# Shaping an antibody against a DUF2283 protein

The target, from a DUF2283 domain-containing protein: MKFEYDKTVDAGYIYVADDIAEGEAVKTIQLNDNIILDFDKNGKLLGIEILDASKVLNKNVLLQSE

The starting antibody Fv, with each chain numbered sequentially: VH: QVQLVQSGAEVKKPGSSVKVSCKASGGDFSFLIISWVRQAPGQGLEWMGWILARSGRTNYAQKFQGRVIITADESSNTAYMELNSLKSEDTAVYYCAKPADLGGFNILRAHKNPFDIWGQGTMVTVSS VL: DIVLTQTPLSLPVSLGDQASISCRSSQSLLDSDGYNLLHWYLQKPGQSPKLLIYKASKRASGVPDRFSGSGSGTDFTLKISRVEAEDLGVYFCSQTYNYTGITFGAGTKLELK

Predicted starting complex, target first:
């Protein structure tokens, strides 16, 4: 699994799949205010979006991915 | 499908401010990125900035830094663009626009997508 | 800022002609995912811009296949295989490679001879 953080938008993404092609995520489920799950057409988890990442993730995690 | 509807035309005097609204419908406003783009009469397109509706986080084009304020109100599903210290060269049509949804919502990639939905435009005329 | 240079600025045509519009970027628009972040819009008089081509070569929903985009890095081309009356207007290229400094080309006016 790979984690990517964009400081400009303060958002993170955890890639459960190694690569996510354009259009592959067909279902998005909001778990809470900060956590969103992306699924493919077969119901497999592709990745996890983390909004306002600096408010919900440890600084050490954010610094590692910069 | 998301729709963007803007406030009506405005006539302003130099030195004043204008605040244009952009109401979104047909999608989840909290996941929208709203950009503002202007076009002076007979001229090209000029990006002004964007806002992440959920967080209120903004980025402004360097040319407008210090004069533009972009805000969002989740309770009304409305984004706003305020331009201060107006000059005659600020006479333009002001558009709001959103990036295309190209497969789920990946915030790291969404702001790199092209604008697929545009508001109808708001003419702002600055004259003495 | 990333400068986009469009040529020509005016392109007179007859209906049924093939048209070709160039957009050159001051730096590469190829991102780390392998996408060229260059897009094409058509603006008809009195209307908002309409997305035609995104990521250099992909047609937006509802765009006829007579429109095609090509190019990579710094040099991009929009082609119209047979110009129809509804295709007249101003074509803009735009880059989102720098998403904190989005820019547009100056435009190419496609007009009848």

The heavy-chain CDR-H3 loop lies across the target's strands, meeting acidic E4, D6 and E49, and reaches the loop around target E22. CDR-H1 touches target I36 and L51, while CDR-H2 contacts target V9 and D33. All structures and binding effects here are computed estimates that experiments would have to confirm. Each mutant is built on the best design so far, called the template.

## The middle of CDR-H3

Heavy-chain G104 makes a backbone hydrogen bond with target A25, and heavy-chain R109 bonds to target E4 and Y15. After G104K and R109A, does the antibody bind more or less avidly? Apparently neither; predicted binding looks unchanged. Neither new residue keeps a steady contact, so the old bonds may be dispensable here, unless the substitutions offset each other.

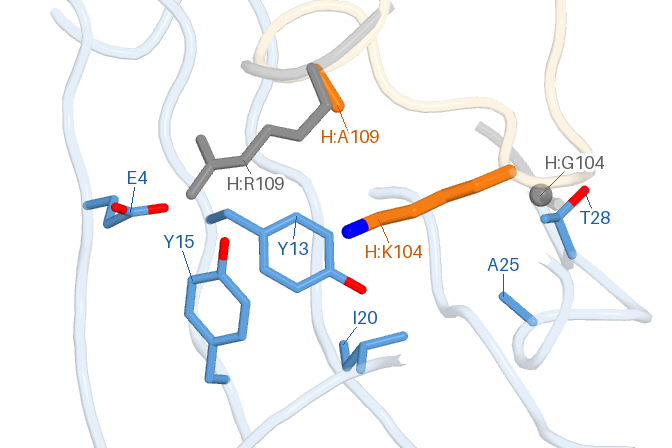
Heavy-chain G104K and R109A near target E4, Y15 and A25, with old side chains gray, new ones orange and target residues blue. Throughout, dashed lines are the polar contacts of just the one model drawn; the discussion ignores those that don't recur across predictions.

Could heavy-chain G104L alone, replacing that same A25-bonded glycine, give a tighter hold? No, the modelled hold stays similar. Leucine rests against target I20 and A25, perhaps just repaying the lost hydrogen bond.

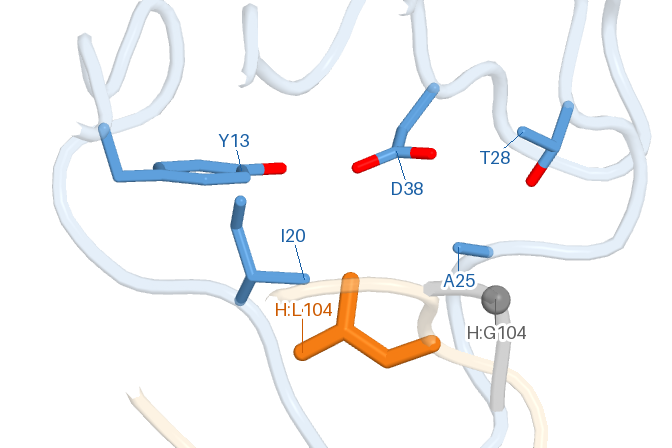
Heavy-chain G104L beside target I20 and A25.

Heavy-chain L108 touches target E4, D6, A11 and Y13, while light-chain Y54 grazes target E22. How does a mutant with L108I and Y54I fare? About equally, by prediction. I108 exchanges target Y13 for G12 and light-chain I54 makes no steady contact. The starting design remains the template.

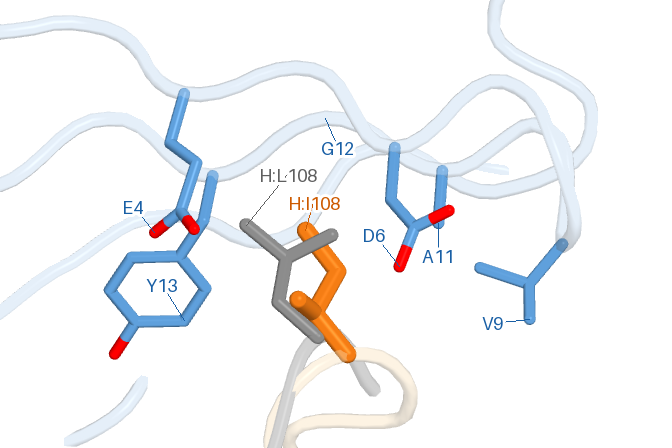
Heavy-chain L108I among target E4, D6, A11, G12 and Y13.

## CDR-H2 and CDR-H1

Heavy-chain R54 forms a salt bridge with target D33 and hydrogen-bonds to its backbone. Does R54I make binding more or less avid? More avid, the prediction suggests. Isoleucine settles against target Q30, I36 and L51, and the pose shifts, giving heavy-chain F105 a backbone hydrogen bond to target D38. Covering this largely greasy patch probably pays more than a salt bridge that competes with water. R54I enters the template.

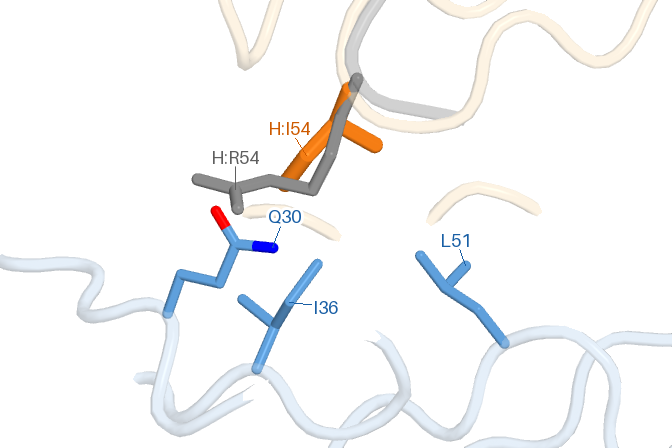
Heavy-chain R54I by target Q30, I36 and L51, with the old binder laid onto the new pose.

Heavy-chain F31 now lies on target T28 and I36, and heavy-chain R57 touches target V9 and pairs with D52. Could F31T with R57T tighten the hold? No, a looser hold is predicted. T31 only brushes I36, and T57 keeps V9 without the salt bridge. Heavy-chain I54 also loses I36, and the D38 bond disappears. Either substitution could be responsible.

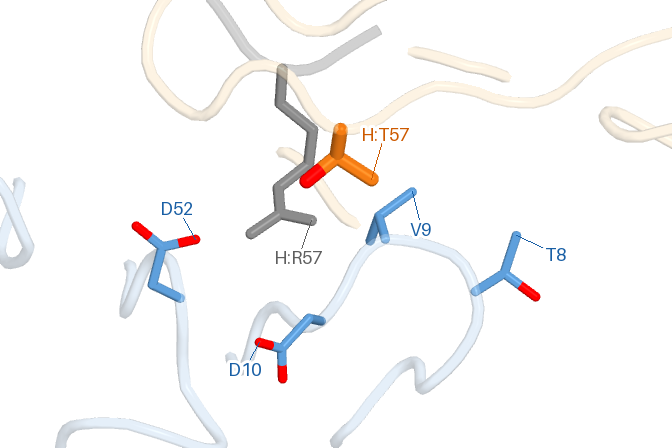
Heavy-chain R57T near target V9, D10 and D52.

How does heavy-chain R57K fare, changing only the residue that meets target V9 and D52? About equally in the model. Lysine still touches V9 but does not pair with D52, suggesting that this salt bridge adds little.

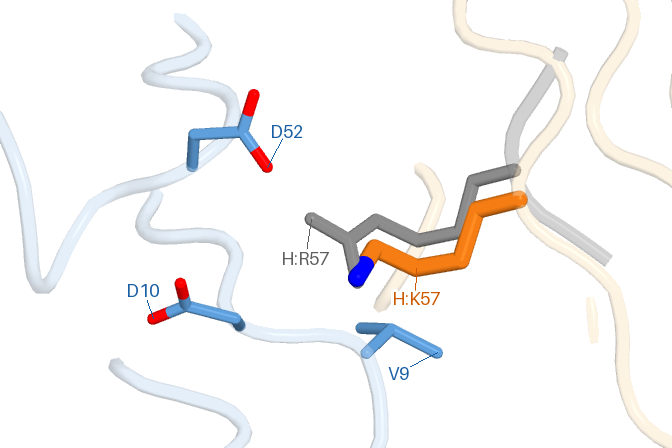
Heavy-chain R57K near target V9 and D52.

## Around target T28 and across the strands

In the current pose, heavy-chain G104 sits lightly against target A25, T28 and D38. After G104A, is binding more or less avid? Less avid, according to the model. Alanine touches A25, but neighbouring F105 loses its bond to D38. Larger residues were tolerated here before R54I, so the shifted pose may leave less freedom at this position.

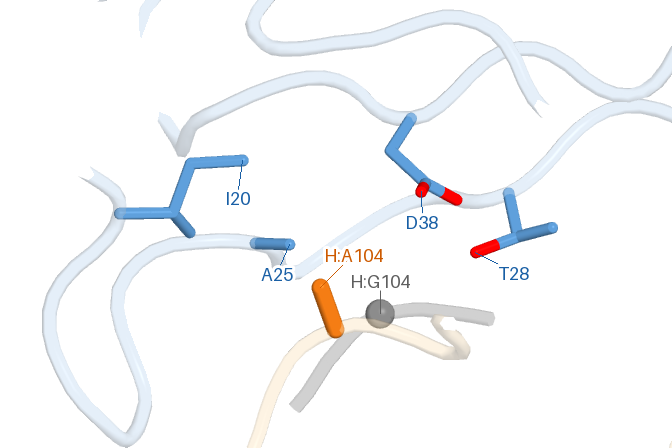
Heavy-chain G104A among target A25, T28 and D38.

Could heavy-chain F31A, removing the ring that covers target T28 and I36, give a tighter hold? No, the computed hold is looser. Alanine makes no steady contact, and the D38 bond goes again. A methyl group is probably too small to cover this surface.

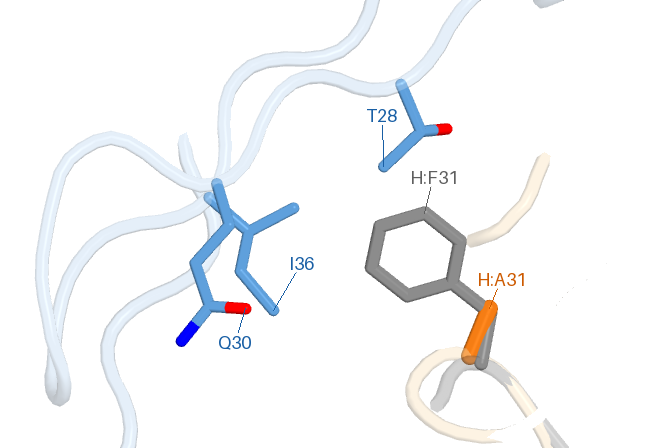
Heavy-chain F31A facing target T28, Q30 and I36.

How does heavy-chain F31K fare, with a long, charged side chain replacing that ring on T28 and I36? Worse, the model predicts. Lysine hydrogen-bonds to target T28, but heavy-chain I54 loses target Q30 and I36, and the D38 bond breaks. Threonine, alanine and lysine all seem to lack the broad nonpolar face that suits this spot.

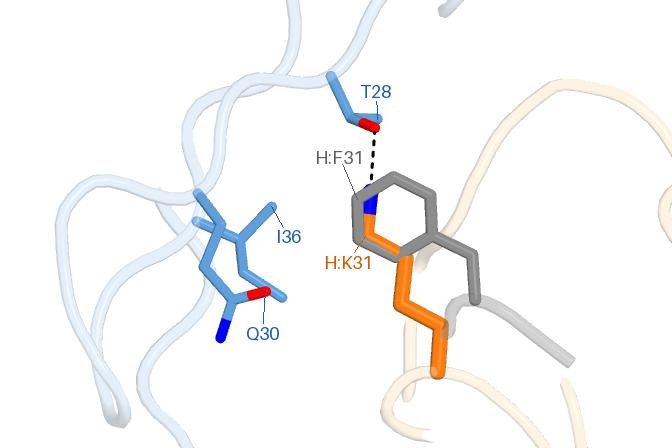
Heavy-chain F31K facing target T28, Q30 and I36.

Heavy-chain L108 spans target E4, Y5, D6, A11 and G12, while heavy-chain R109 bonds to target E4 and Y15. After L108V and R109F, does the antibody bind more or less avidly? Less avidly, it seems from the model. V108 moves to target A11 and E49, and F109 lands on D6 and Y13. Heavy-chain F105 leaves target I36, D38 and E49 for Y13 and Y15. This rearrangement probably explains the loss, though neither substitution can be singled out.

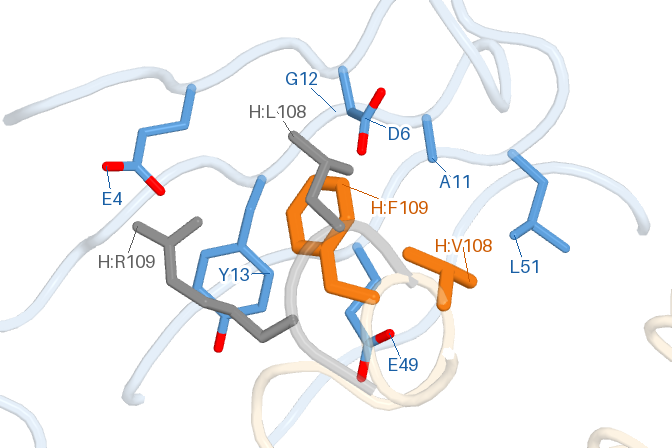
Heavy-chain L108V and R109F near target E4, D6, A11, Y13 and E49, with the old binder laid onto the new pose.

Could heavy-chain G104V, at the glycine skimming target A25, T28 and D38, tighten the hold? No, it is predicted to loosen. Valine reaches target I20 and heavy-chain G103 gains a backbone bond with A25, but the D38 bond is lost, as with alanine. This pose seems to need glycine's small size or flexibility. The template still carries only R54I.

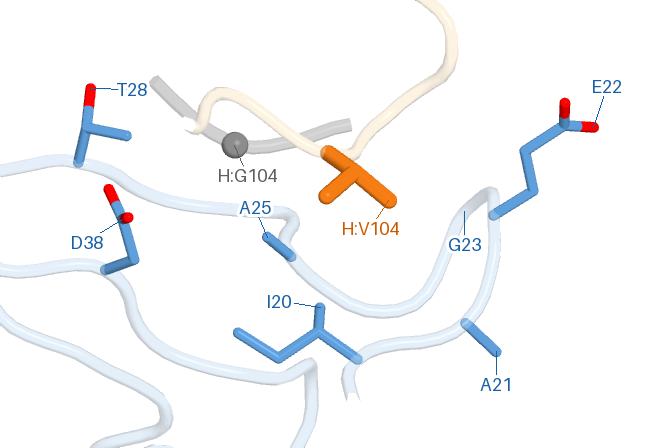
Heavy-chain G104V near target I20, A25 and D38.

## The flanks of CDR-H3

Heavy-chain H111 rests on target V9. How does H111L fare against the template? It fares better in the prediction. Leucine hardly reaches V9, while heavy-chain R109 gives up its salt bridge with target E4 and bonds to the backbone of target I20. These contacts do not clearly explain the gain. H111L is carried forward.

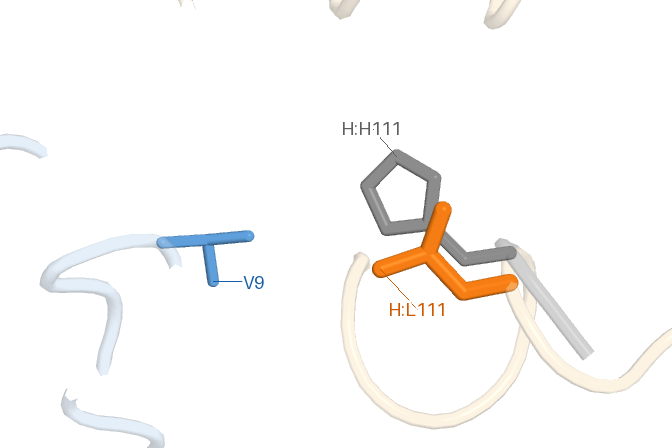
Heavy-chain H111L beside target V9.

Heavy-chain P99 has no steady target contact, and heavy-chain G103 just grazes target A25. With P99H and G103Y, is binding more or less avid? More avid, by the model's estimate. Y103 lies against target A21 and E22, while H99 stays clear of the target. The ring's added surface is a plausible cause, but replacing proline could also reshape the loop. Both substitutions join the template.

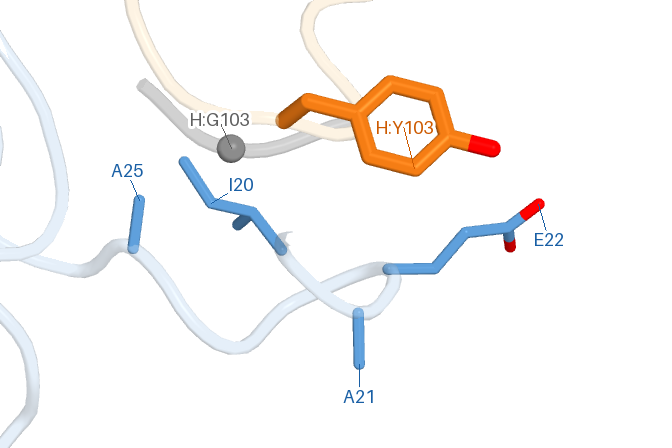
Heavy-chain G103Y beside target A21, E22 and A25.

## Facing target E4 and I36

Heavy-chain L108 sits against target E4, Y5, D6 and A11. Could L108R give a tighter hold? Yes, a tighter hold is predicted. Arginine forms a salt bridge with E4 and lies against D6. A positive charge likely suits this acidic pair, especially since heavy-chain R109 has left E4. The gain comes despite lost bonds from heavy-chain I107 to target E49, heavy-chain R109 to target I20, and light-chain K55 to target E22. L108R is kept.

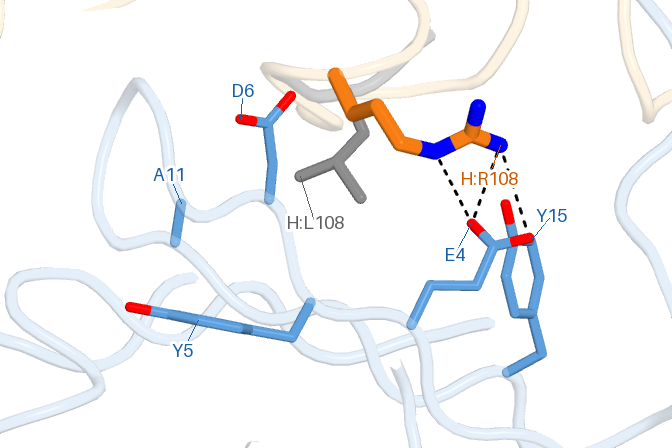
Heavy-chain L108R near target E4, D6 and A11.

Heavy-chain F105 lies against target I36 and E49, with its backbone bonded to D38. How does F105Y fare? About equally, as modelled. Tyrosine keeps the same contacts, and its hydroxyl finds no evident partner. The template retains phenylalanine.

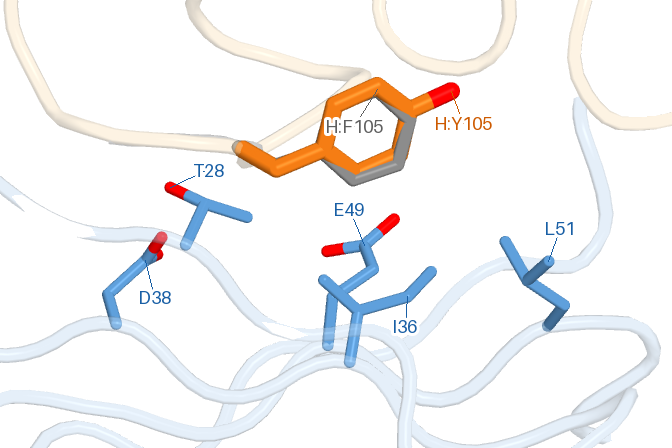
Heavy-chain F105Y among target I36, D38 and E49.

Heavy-chain R108 pairs with target E4 and touches D6. After R108W, is binding more or less avid? Less avid, the calculation suggests. Tryptophan touches both residues, and heavy-chain I107 regains its bond to target E49, but the salt bridge is gone. Bulk apparently cannot replace charge here, so arginine stays.

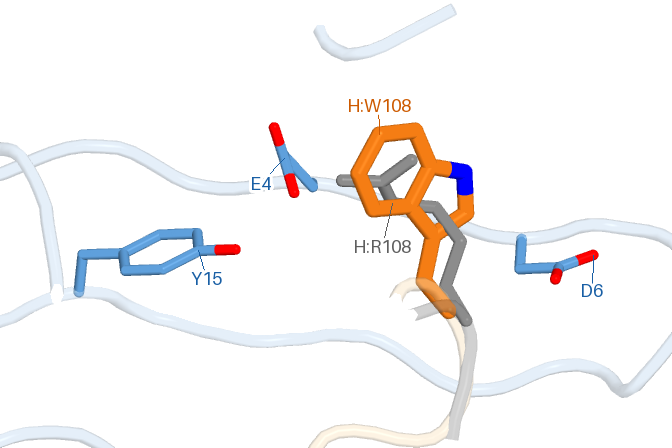
Heavy-chain R108W beside target E4 and D6.

Light-chain G101 makes no steady contact, while heavy-chain F105 still meets target I36, D38 and E49. Could light-chain G101S with heavy-chain F105Y tighten the hold? No, the predicted hold stays similar. Tyrosine again preserves the contacts and serine adds none, so neither is adopted.

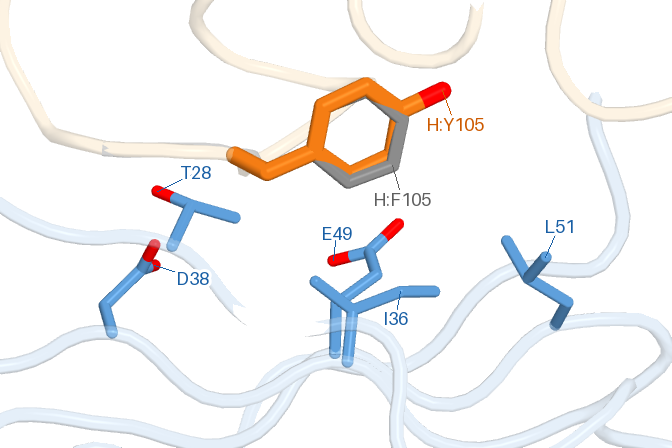
Heavy-chain F105Y near target I36, D38 and E49.

## The whole interface

The best design carries heavy-chain R54I, P99H, G103Y, L108R and H111L. It is predicted to bind far better than the start, with a confidently modelled interface.

Its sequence: VH: QVQLVQSGAEVKKPGSSVKVSCKASGGDFSFLIISWVRQAPGQGLEWMGWILAISGRTNYAQKFQGRVIITADESSNTAYMELNSLKSEDTAVYYCAKHADLYGFNIRRALKNPFDIWGQGTMVTVSS VL: DIVLTQTPLSLPVSLGDQASISCRSSQSLLDSDGYNLLHWYLQKPGQSPKLLIYKASKRASGVPDRFSGSGSGTDFTLKISRVEAEDLGVYFCSQTYNYTGITFGAGTKLELK

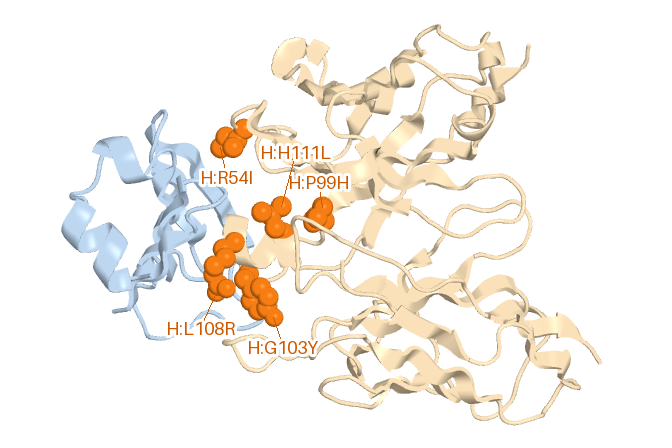
The final complex, with the target pale blue, the binder pale orange and side chains that differ from the start as orange spheres.

The predictions favor nonpolar cover for the target surface around I36 and L51, supplied by an aromatic ring at heavy-chain 31 and isoleucine at heavy-chain 54. Phenylalanine and tyrosine serve about equally at heavy-chain 105. In this pose, glycine at heavy-chain 104 appears to preserve the neighbouring backbone bond to target D38, which most of the mutants predicted to be weaker lose.

At target E4 and D6, the predictions favor arginine at heavy-chain 108 over leucine or tryptophan. They also favor leucine at heavy-chain 111, for unclear reasons, and heavy-chain Y103 against target A21 and E22, tested only alongside H99. Salt bridges are not equally valuable: those to target D33 and D52 appear expendable.

The changes to avoid, on these predictions, are small or charged residues at heavy-chain 31, added bulk at heavy-chain 104 once I54 is present, an uncharged replacement for heavy-chain R108, and loop changes that pull heavy-chain F105 away from target I36 and D38.